The starting design was a 69-residue helical minibinder against a bacterial plasmid pRiA4b Orf3-like domain-containing protein.

Target sequence: MIVTLKIKLGTYWSCDIELEDSSTLEDVHFAIQRAVDFDNDHLYEFFVSRTERSRDRTVYDDENGKLFDTVIRDIFPLDRDRRLFYLFDYGDSWIFCVSRTRKSPHEAIDGIKYPRVVKETGERPIQYDFEDEDEYDDEQEED

Starting binder sequence: SEEEREELRREGRELKRTNPEYRRAFKRIYKEFRRRLKAYGGNISRKDLRRINEEKMEEVEELTRRFLQ

Modelled complex:
């Protein structure tokens, strides 16, 4: 069955992604990376907690293997005070909130590729801002 | 421990926002990281990607420790 997730970054960007409810957390990671136009070049994890900063959390990462075995239909619904967060790049700490929308599940539509973005609001963040602001010097050869 | 590493990451995030010297050093680590990735030309194995990421994170953690002393 196809379900719709809402992916939020702060208060300034969000998108809705349709995907199979059998999608793993790894599959969700790939979908988010494509949607936000990041380079998929860092480690990541998911966690369930009250807030982004709560230390009381259930972690799904590469080390414990749960990224590959946990499917989104087994995560949702969450308790009212719990959220699913996606942390990408432990250094820059991009943290997205992932929620299930109230859109009714439906069968996959022939000819449509999933996952797919069906709504986007706000401006996409820029993953590497030093390429836009700092002196560009890929040619650090002597002048 | 994982709790100690998570706390170190939180301290690093705050330093990146508030300390220009830290932010500058952090950017150098990330520029080197991207240069190493570009050298693979898009054919990097999962094992190599993980290793390069882990080495980068060790550098960031060491940088953070230095600024907290």
């Amino acid at each position: 069955m196809i379900v719709t997730l809402k992916i939020k970054l702060g208060t300034y960007w969000s998108c809705d992604i349709e995907l199979e409810d059998s999608s793993t957390l790894e599959d969700v990671h790939f979908a988010i990376q494509r949607a936000v136009d990041f380079d998929n070049d860092h480690l990541y994890e998911f966690f369930v907690s009250r807030t982004e900063r709560s230390r009381d959390r259930t972690v799904y990462d590469d080390e414990n293997g749960k990224l590959f075995d946990t499917v989104i239909r087994d995560i949702f619904p969450l308790d009212r005070d719990r959220r699913l967060f996606y942390l990408f790049d432990y250094g820059d700490s991009w943290i997205f909130c992932v929620s299930r929308t109230r859109k009714s599940p439906h069968e996959a539509i022939d000819g449509i590729k999933y996952p797919r973005v069906v709504k986007e609001t706000g401006e996409r963040p820029i993953q590497y801002d030093f390429e836009d602001e700092d002196e560009y010097d890929d040619e650090q050869e002597e002048d | 421990s994982e709790e100690e590493r998570e706390e170190l990451r939180r301290e690093g995030r705050e330093l990146k926002r508030t300390n220009p010297e830290y932010r500058r050093a952090f950017k150098r680590i990330y520029k080197e990281f991207r240069r190493r990735l570009k050298a693979y030309g898009g054919n990097i194995s999962r094992k190599d990607l993980r290793r390069i990421n882990e080495e980068k994170m060790e550098e960031v953690e060491e940088l953070t420790r230095r600024f907290l002393q």

Helices 2 and 3 of the binder lay against acidic target loops. Binder Tyr30, Phe33, Asn53 and Lys56 gathered around target His42, with Tyr30 and Lys56 also engaging target Asp89. Binder Lys27, Lys31 and Arg34 met target Phe130, while binder Phe26 and Met57 covered the target loop around Gly91. Helix 1 reached target Arg55, Tyr90 and Ser93 through its arginines. All structures and outcomes here came from computational predictions of the interface, and none was measured.

## Mutant 1: position 26

Changing phenylalanine 26 to asparagine sent computed binding sharply down. The ring, on helix 2, had rested against target Gly91 and Asp92, whereas asparagine made no lasting contact. Binder Arg13 also lost its hydrogen bond to target Ser93. Glycine leaves the backbone exposed, and a broad ring probably covered it better than a short amide could.

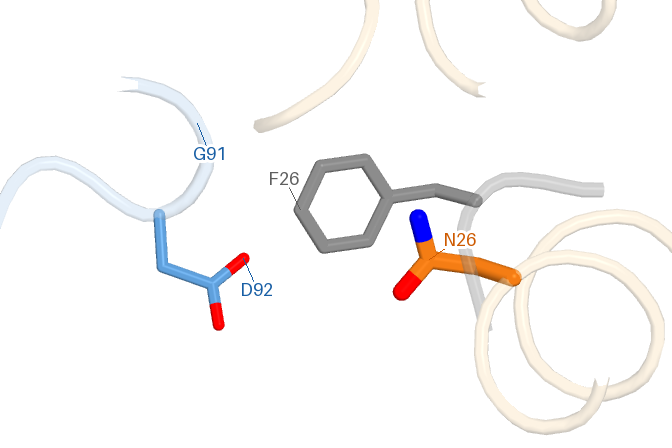
Phenylalanine 26 to asparagine beside target Gly91 and Asp92, with the old side chain gray, the new one orange and target residues blue. Dashes in these pictures mark polar contacts in a single prediction; the text counts only contacts that most of the models share.

## Mutant 2: positions 56 and 57

Lysine 56 to leucine with methionine 57 to threonine was disfavored by the calculation. On helix 3, leucine gave up the lysine's hydrogen bond to target His42 and salt bridge to target Asp89. Threonine only grazed target Tyr90, where methionine had covered both Tyr90 and Gly91. Lost polar pairing, shorter reach or both could have been responsible.

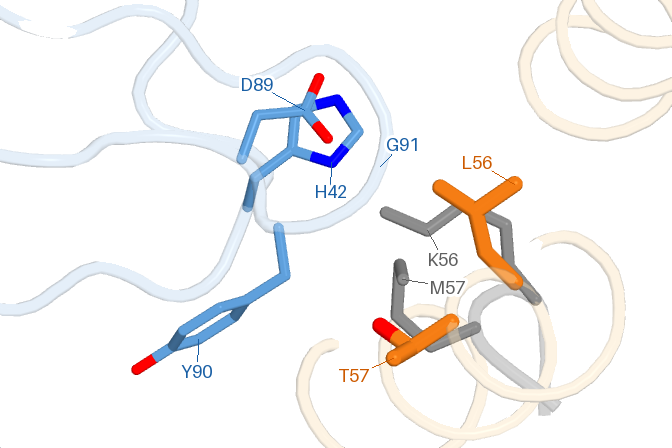
Lysine 56 to leucine and methionine 57 to threonine, with target His42, Asp89, Tyr90 and Gly91.

## Mutant 3: position 34

The arginine 34 to lysine mutant was expected to be a much weaker binder. The arginine, on helix 2, had paired with target Asp39 and lain against target Tyr128 and Phe130. The mutant could not be placed reliably on the target. Since the charge was preserved, arginine's length or flat guanidinium group may have mattered.

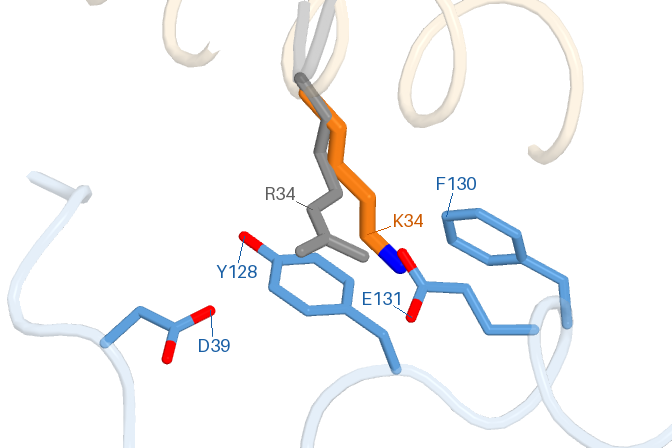
Arginine 34 to lysine, laid onto the earlier design's pose, with target Asp39, Tyr128, Phe130 and Glu131.

## Mutant 4: position 27

Replacing lysine 27 with glutamine made computed binding go up. This helix 2 position stayed against target Phe130 but traded a salt bridge to target Asp134 for a hydrogen bond to the backbone of target Glu131. Binder Tyr30, Phe33 and Arg46 gained packing against target Asp92, Asp41 and Phe68, respectively, suggesting a closer overall fit. The mutation was carried forward.

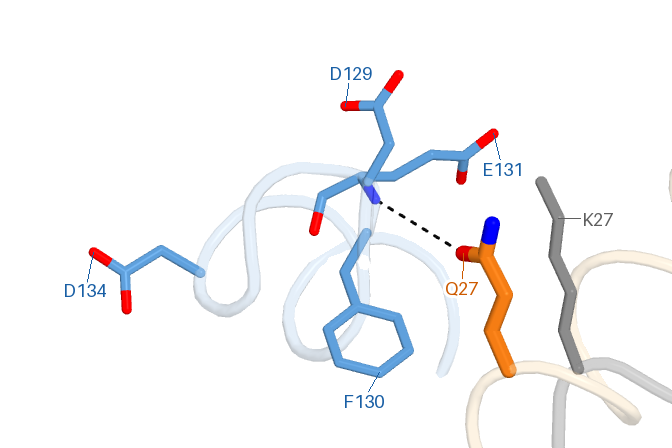
Lysine 27 to glutamine, with target Asp129, Phe130, Glu131 and Asp134.

## Mutant 5: position 26

Phenylalanine 26 to histidine lowered computed binding relative to the best design so far. The smaller, more polar ring only brushed target Gly91 and Asp92, and binder Met57 also slipped off Gly91. Together with the asparagine result, this suggested that the loop suited a large nonpolar face.

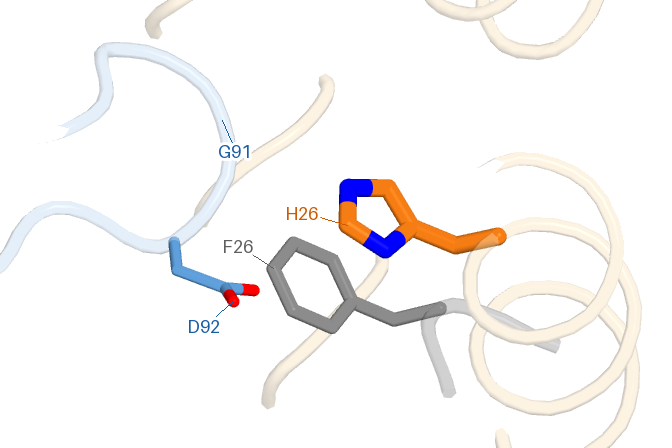
Phenylalanine 26 to histidine, with target Gly91 and Asp92.

## Mutant 6: position 33

Phenylalanine 33 to tyrosine was strongly disfavored by the calculation. The original ring on helix 2 had packed against target Asp41 and His42. Tyrosine stayed on His42 and hydrogen-bonded to the Asp41 backbone, while binder Asn53 lost its own bond to that backbone and its packing on His42. The added hydroxyl may have competed with a neighbor that was already well placed.

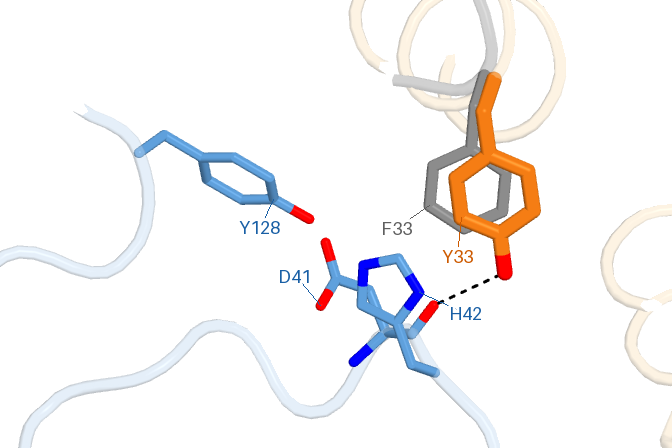
Phenylalanine 33 to tyrosine, with target Asp41, His42 and Tyr128.

## Mutant 7: position 53

With asparagine 53 to aspartate, computed binding fell steeply. This helix 3 residue kept its hydrogen bonds to target His42 and the Leu43 backbone, but lost the one to the target Asp41 backbone, consistent with removal of the amide donor. It also brought negative charge near target Asp89. Both effects were plausible costs, and a new salt bridge from binder Glu6 to target Arg57 did not rescue the mutant.

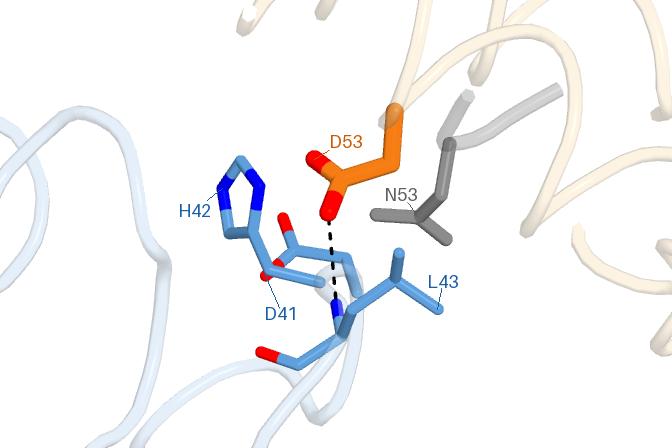
Asparagine 53 to aspartate, with target Asp41, His42 and Leu43.

## Mutant 8: position 30

Changing tyrosine 30 to methionine gave what was expected to be a far weaker binder. From helix 2, tyrosine had spanned target His42, Asp89, Asp92, Tyr128 and Phe130, hydrogen-bonding to Asp89 and the Asp92 backbone. No dependable arrangement of the mutant complex emerged. Lacking both ring and hydroxyl, methionine probably could not link these loops.

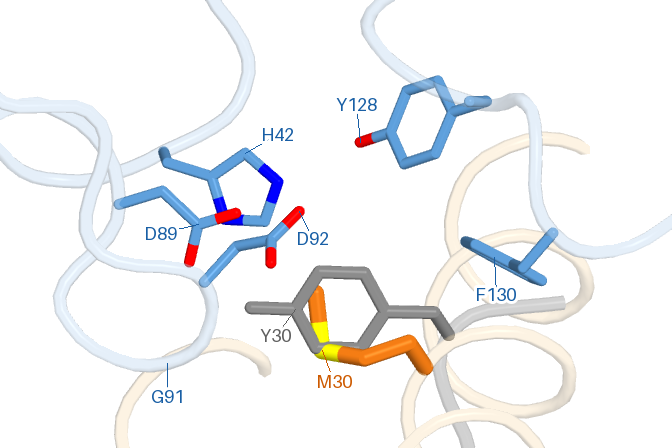
Tyrosine 30 to methionine, with target His42, Asp89, Gly91, Asp92, Tyr128 and Phe130.

## Mutant 9: position 33

Phenylalanine 33 to arginine drove computed binding far down. Arginine kept the packing on target His42 and added hydrogen bonds to it and to the target Asp41 backbone. As with tyrosine here, however, binder Asn53 lost its bond to Asp41. The new polar contacts apparently did not repay the disturbance around the histidine.

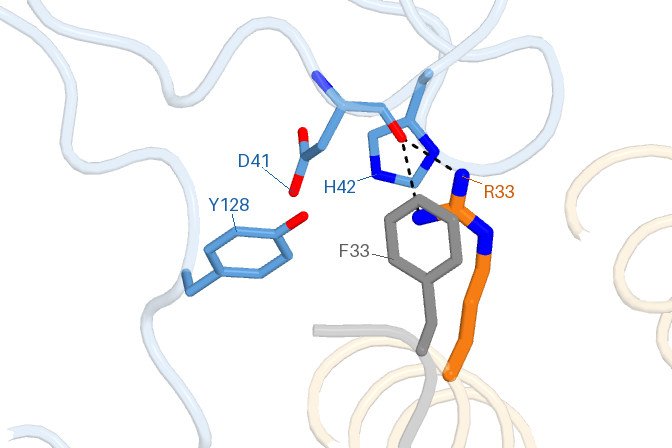
Phenylalanine 33 to arginine, with target Asp41, His42 and Tyr128.

## Mutant 10: position 33

Phenylalanine 33 to glutamate was heavily disfavored by the calculation. The mutant's position on the target was uncertain, so its contacts could not be read. Replacing the ring that had covered target Asp41 and His42 with a carboxylate likely sacrificed packing and introduced repulsion from Asp41.

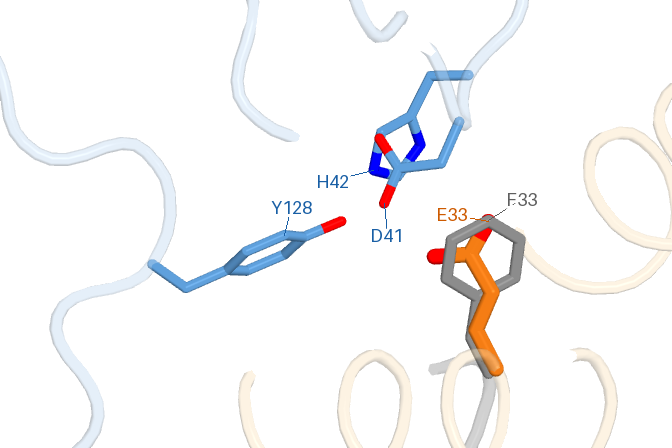
Phenylalanine 33 to glutamate, laid onto the earlier design's pose, with target Asp41, His42 and Tyr128.

## Mutant 11: positions 6 and 53

Glutamate 6 to arginine together with asparagine 53 to aspartate raised computed binding. On helix 1, glutamate had made no steady contact, whereas arginine lay against target Arg57 despite their like charges. Binder Glu3 and Arg10 gained packing on target Arg55 and Arg53, respectively. Binder Asp53 again held target His42 and Leu43, near Asp89.

Because the aspartate alone had been strongly disfavored in the same background, the comparison credited Arg6 with the reversal, perhaps through better seating of helix 1. Arg6 was never tried alone, so whether Asp53 helped in its company remained unknown. Both mutations were carried forward alongside Gln27.

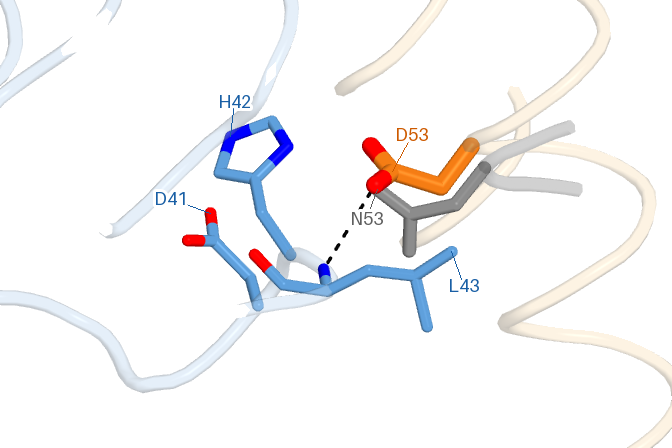
Asparagine 53 to aspartate in the double mutant, with target Asp41, His42 and Leu43.

## Mutant 12: position 60

Shortening valine 60 to alanine caused a large drop in computed binding. The valine, on helix 3, had only skimmed target Gly91, yet the mutant could not be positioned with confidence. That light contact did not explain the size of the effect, though valine may have supported the binder's own helix packing.

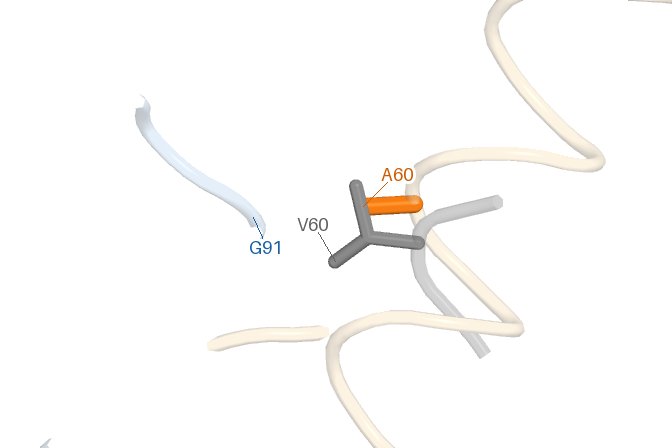
Valine 60 to alanine, with target Gly91.

## Mutant 13: position 24

Arginine 24 to histidine left computed binding essentially unchanged. The arginine on helix 2 had no persistent partner, and histidine merely grazed target Glu133, consistent with a peripheral position. The mutation was not kept.

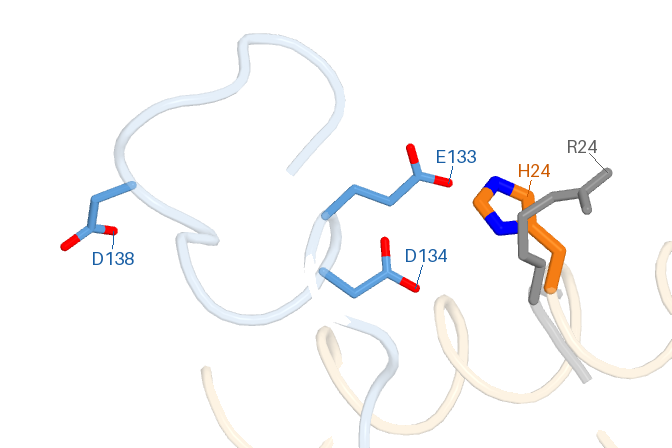
Arginine 24 to histidine, with target Glu133, Asp134 and Asp138.

## Mutant 14: positions 13 and 60

The mutant combining arginine 13 to glutamate and valine 60 to isoleucine was expected to bind much more weakly. On helix 1, arginine had packed against target Ser93, while glutamate made only glancing contact with Ser93 and Asp92. Isoleucine, like valine, scarcely reached target Gly91. Charge reversal beside an acidic loop was a plausible cause, but crowding by isoleucine could not be excluded.

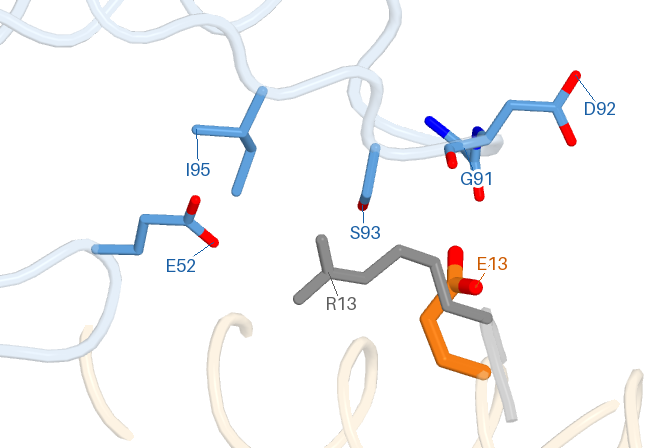
Arginine 13 to glutamate, with target Glu52, Gly91, Asp92, Ser93 and Ile95.

## Mutant 15: positions 46 and 53

Arginine 46 to isoleucine with aspartate 53 to threonine was strongly disfavored by the calculation. On helix 3, the arginine had paired with target Glu26 and rested on target Phe68, and the aspartate had hydrogen-bonded to target His42 and the Leu43 backbone. The mutant had no trustworthy placement. Either branched replacement might have broken these polar links, and their effects could not be separated.

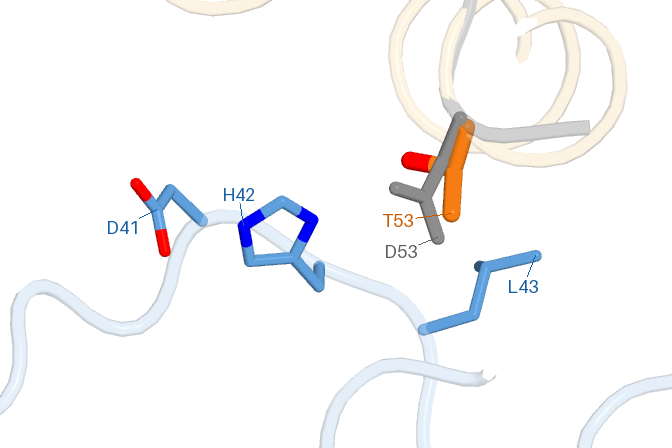
Aspartate 53 to threonine, laid onto the earlier design's pose, with target Asp41, His42 and Leu43.

## Mutant 16: position 10

On changing arginine 10 to phenylalanine, computed binding went up. The arginine on helix 1 had pressed against target Arg53, putting like charges together. Phenylalanine retained that packing and extended it to target Glu52 and Ile95. A neutral ring probably relieved repulsion while covering the isoleucine and the aliphatic stems of the charged residues. Phe10 joined the best design so far.

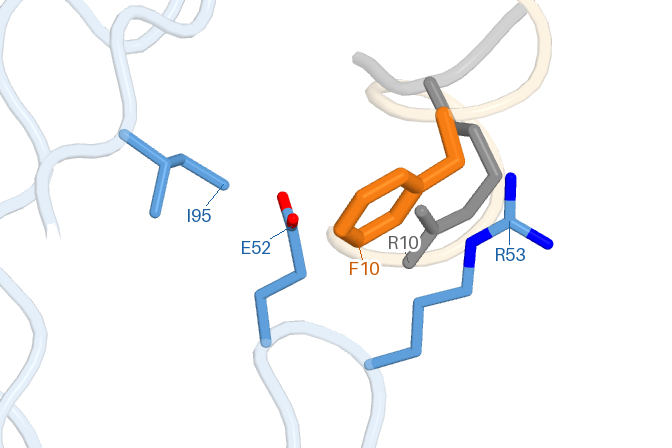
Arginine 10 to phenylalanine, with target Glu52, Arg53 and Ile95.

## Mutant 17: positions 33 and 38

Phenylalanine 33 to asparagine plus lysine 38 to asparagine greatly reduced computed binding. Binder Asn33 hardly reached target His42, and binder Tyr30 lost its packing there too. Position 38, also on helix 2, had no steady target contact before or after. Loss of the ring would fit the other results at position 33, although this pair did not isolate it.

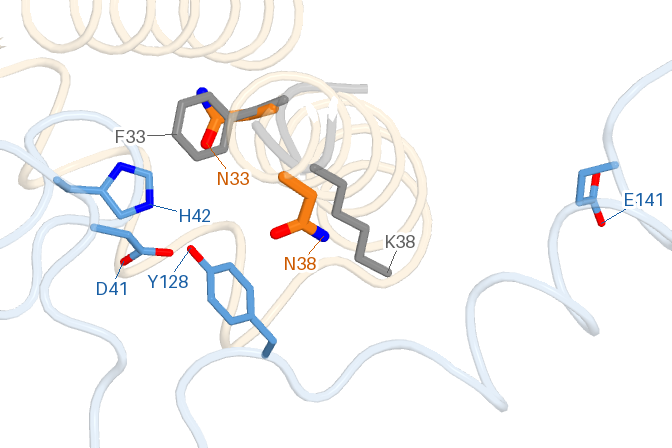
Phenylalanine 33 to asparagine and lysine 38 to asparagine, with target Asp41, His42, Tyr128 and Glu141.

## Mutant 18: positions 10 and 34

With phenylalanine 10 to lysine and arginine 34 to leucine, the design was expected to be a far weaker binder. Lysine restored positive charge beside target Arg53 and lost the packing on target Glu52 and Ile95, while binder Arg13 lost its salt bridge to Glu52. Leucine retained the arginine's contacts with target Tyr128 and Phe130. The visible changes pointed toward position 10, but position 34 had already proved sensitive, so either mutation could have contributed.

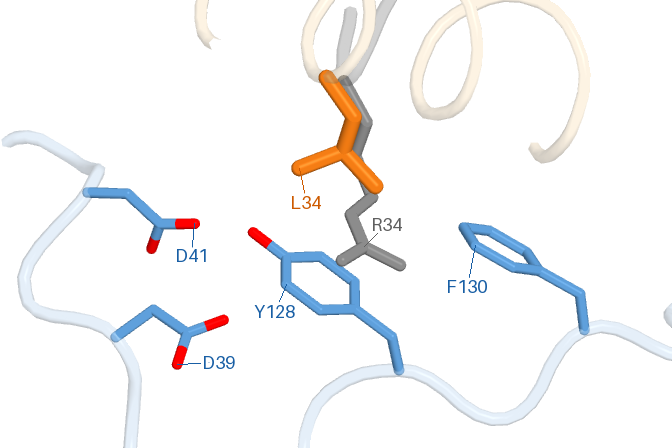
Arginine 34 to leucine, with target Asp39, Asp41, Tyr128 and Phe130.

## The final design

Mutant 16 was the overall best, with computed binding far above that of the start. It carried glutamate 6 to arginine, arginine 10 to phenylalanine, lysine 27 to glutamine and asparagine 53 to aspartate.

Final binder sequence: SEEERRELRFEGRELKRTNPEYRRAFQRIYKEFRRRLKAYGGNISRKDLRRIDEEKMEEVEELTRRFLQ

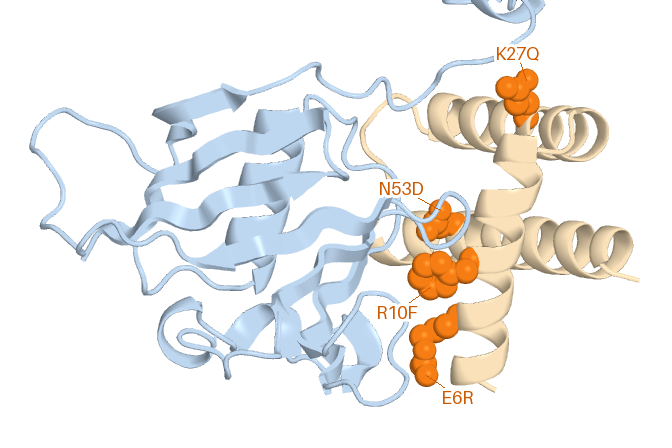
The whole final complex, with the target pale blue, the binder pale orange and side chains that differ from the start as orange spheres.

## What this target wanted from a binder

The predictions favored an aromatic center on binder helix 2: Phe26 over target Gly91 and Asp92, Tyr30 linking loops through its ring and hydroxyl, and Phe33 against target His42. Beside these, they favored binder Gln27 reaching the target Glu131 backbone and binder Arg34 lying on target Tyr128 and Phe130.

On helix 3, the favored designs kept hydrogen-bonding partners for target His42 at positions 53 and 56, along with Arg46, Met57 and Val60. Asp53 was favored only together with Arg6. On helix 1, the predictions preferred that arginine against target Arg57 and a nonpolar ring at position 10 against target Glu52, Arg53 and Ile95.

They argued against smaller polar residues at binder position 26, polar or charged groups at 33, and even mild changes such as lysine at 34 or alanine at 60. Glutamate at 13 and lysine at 10 were also suspect, though tried only in pairs. Extra hydrogen bonds or salt bridges were a poor guide by themselves: predicted gains came with broader packing that preserved the aromatic center.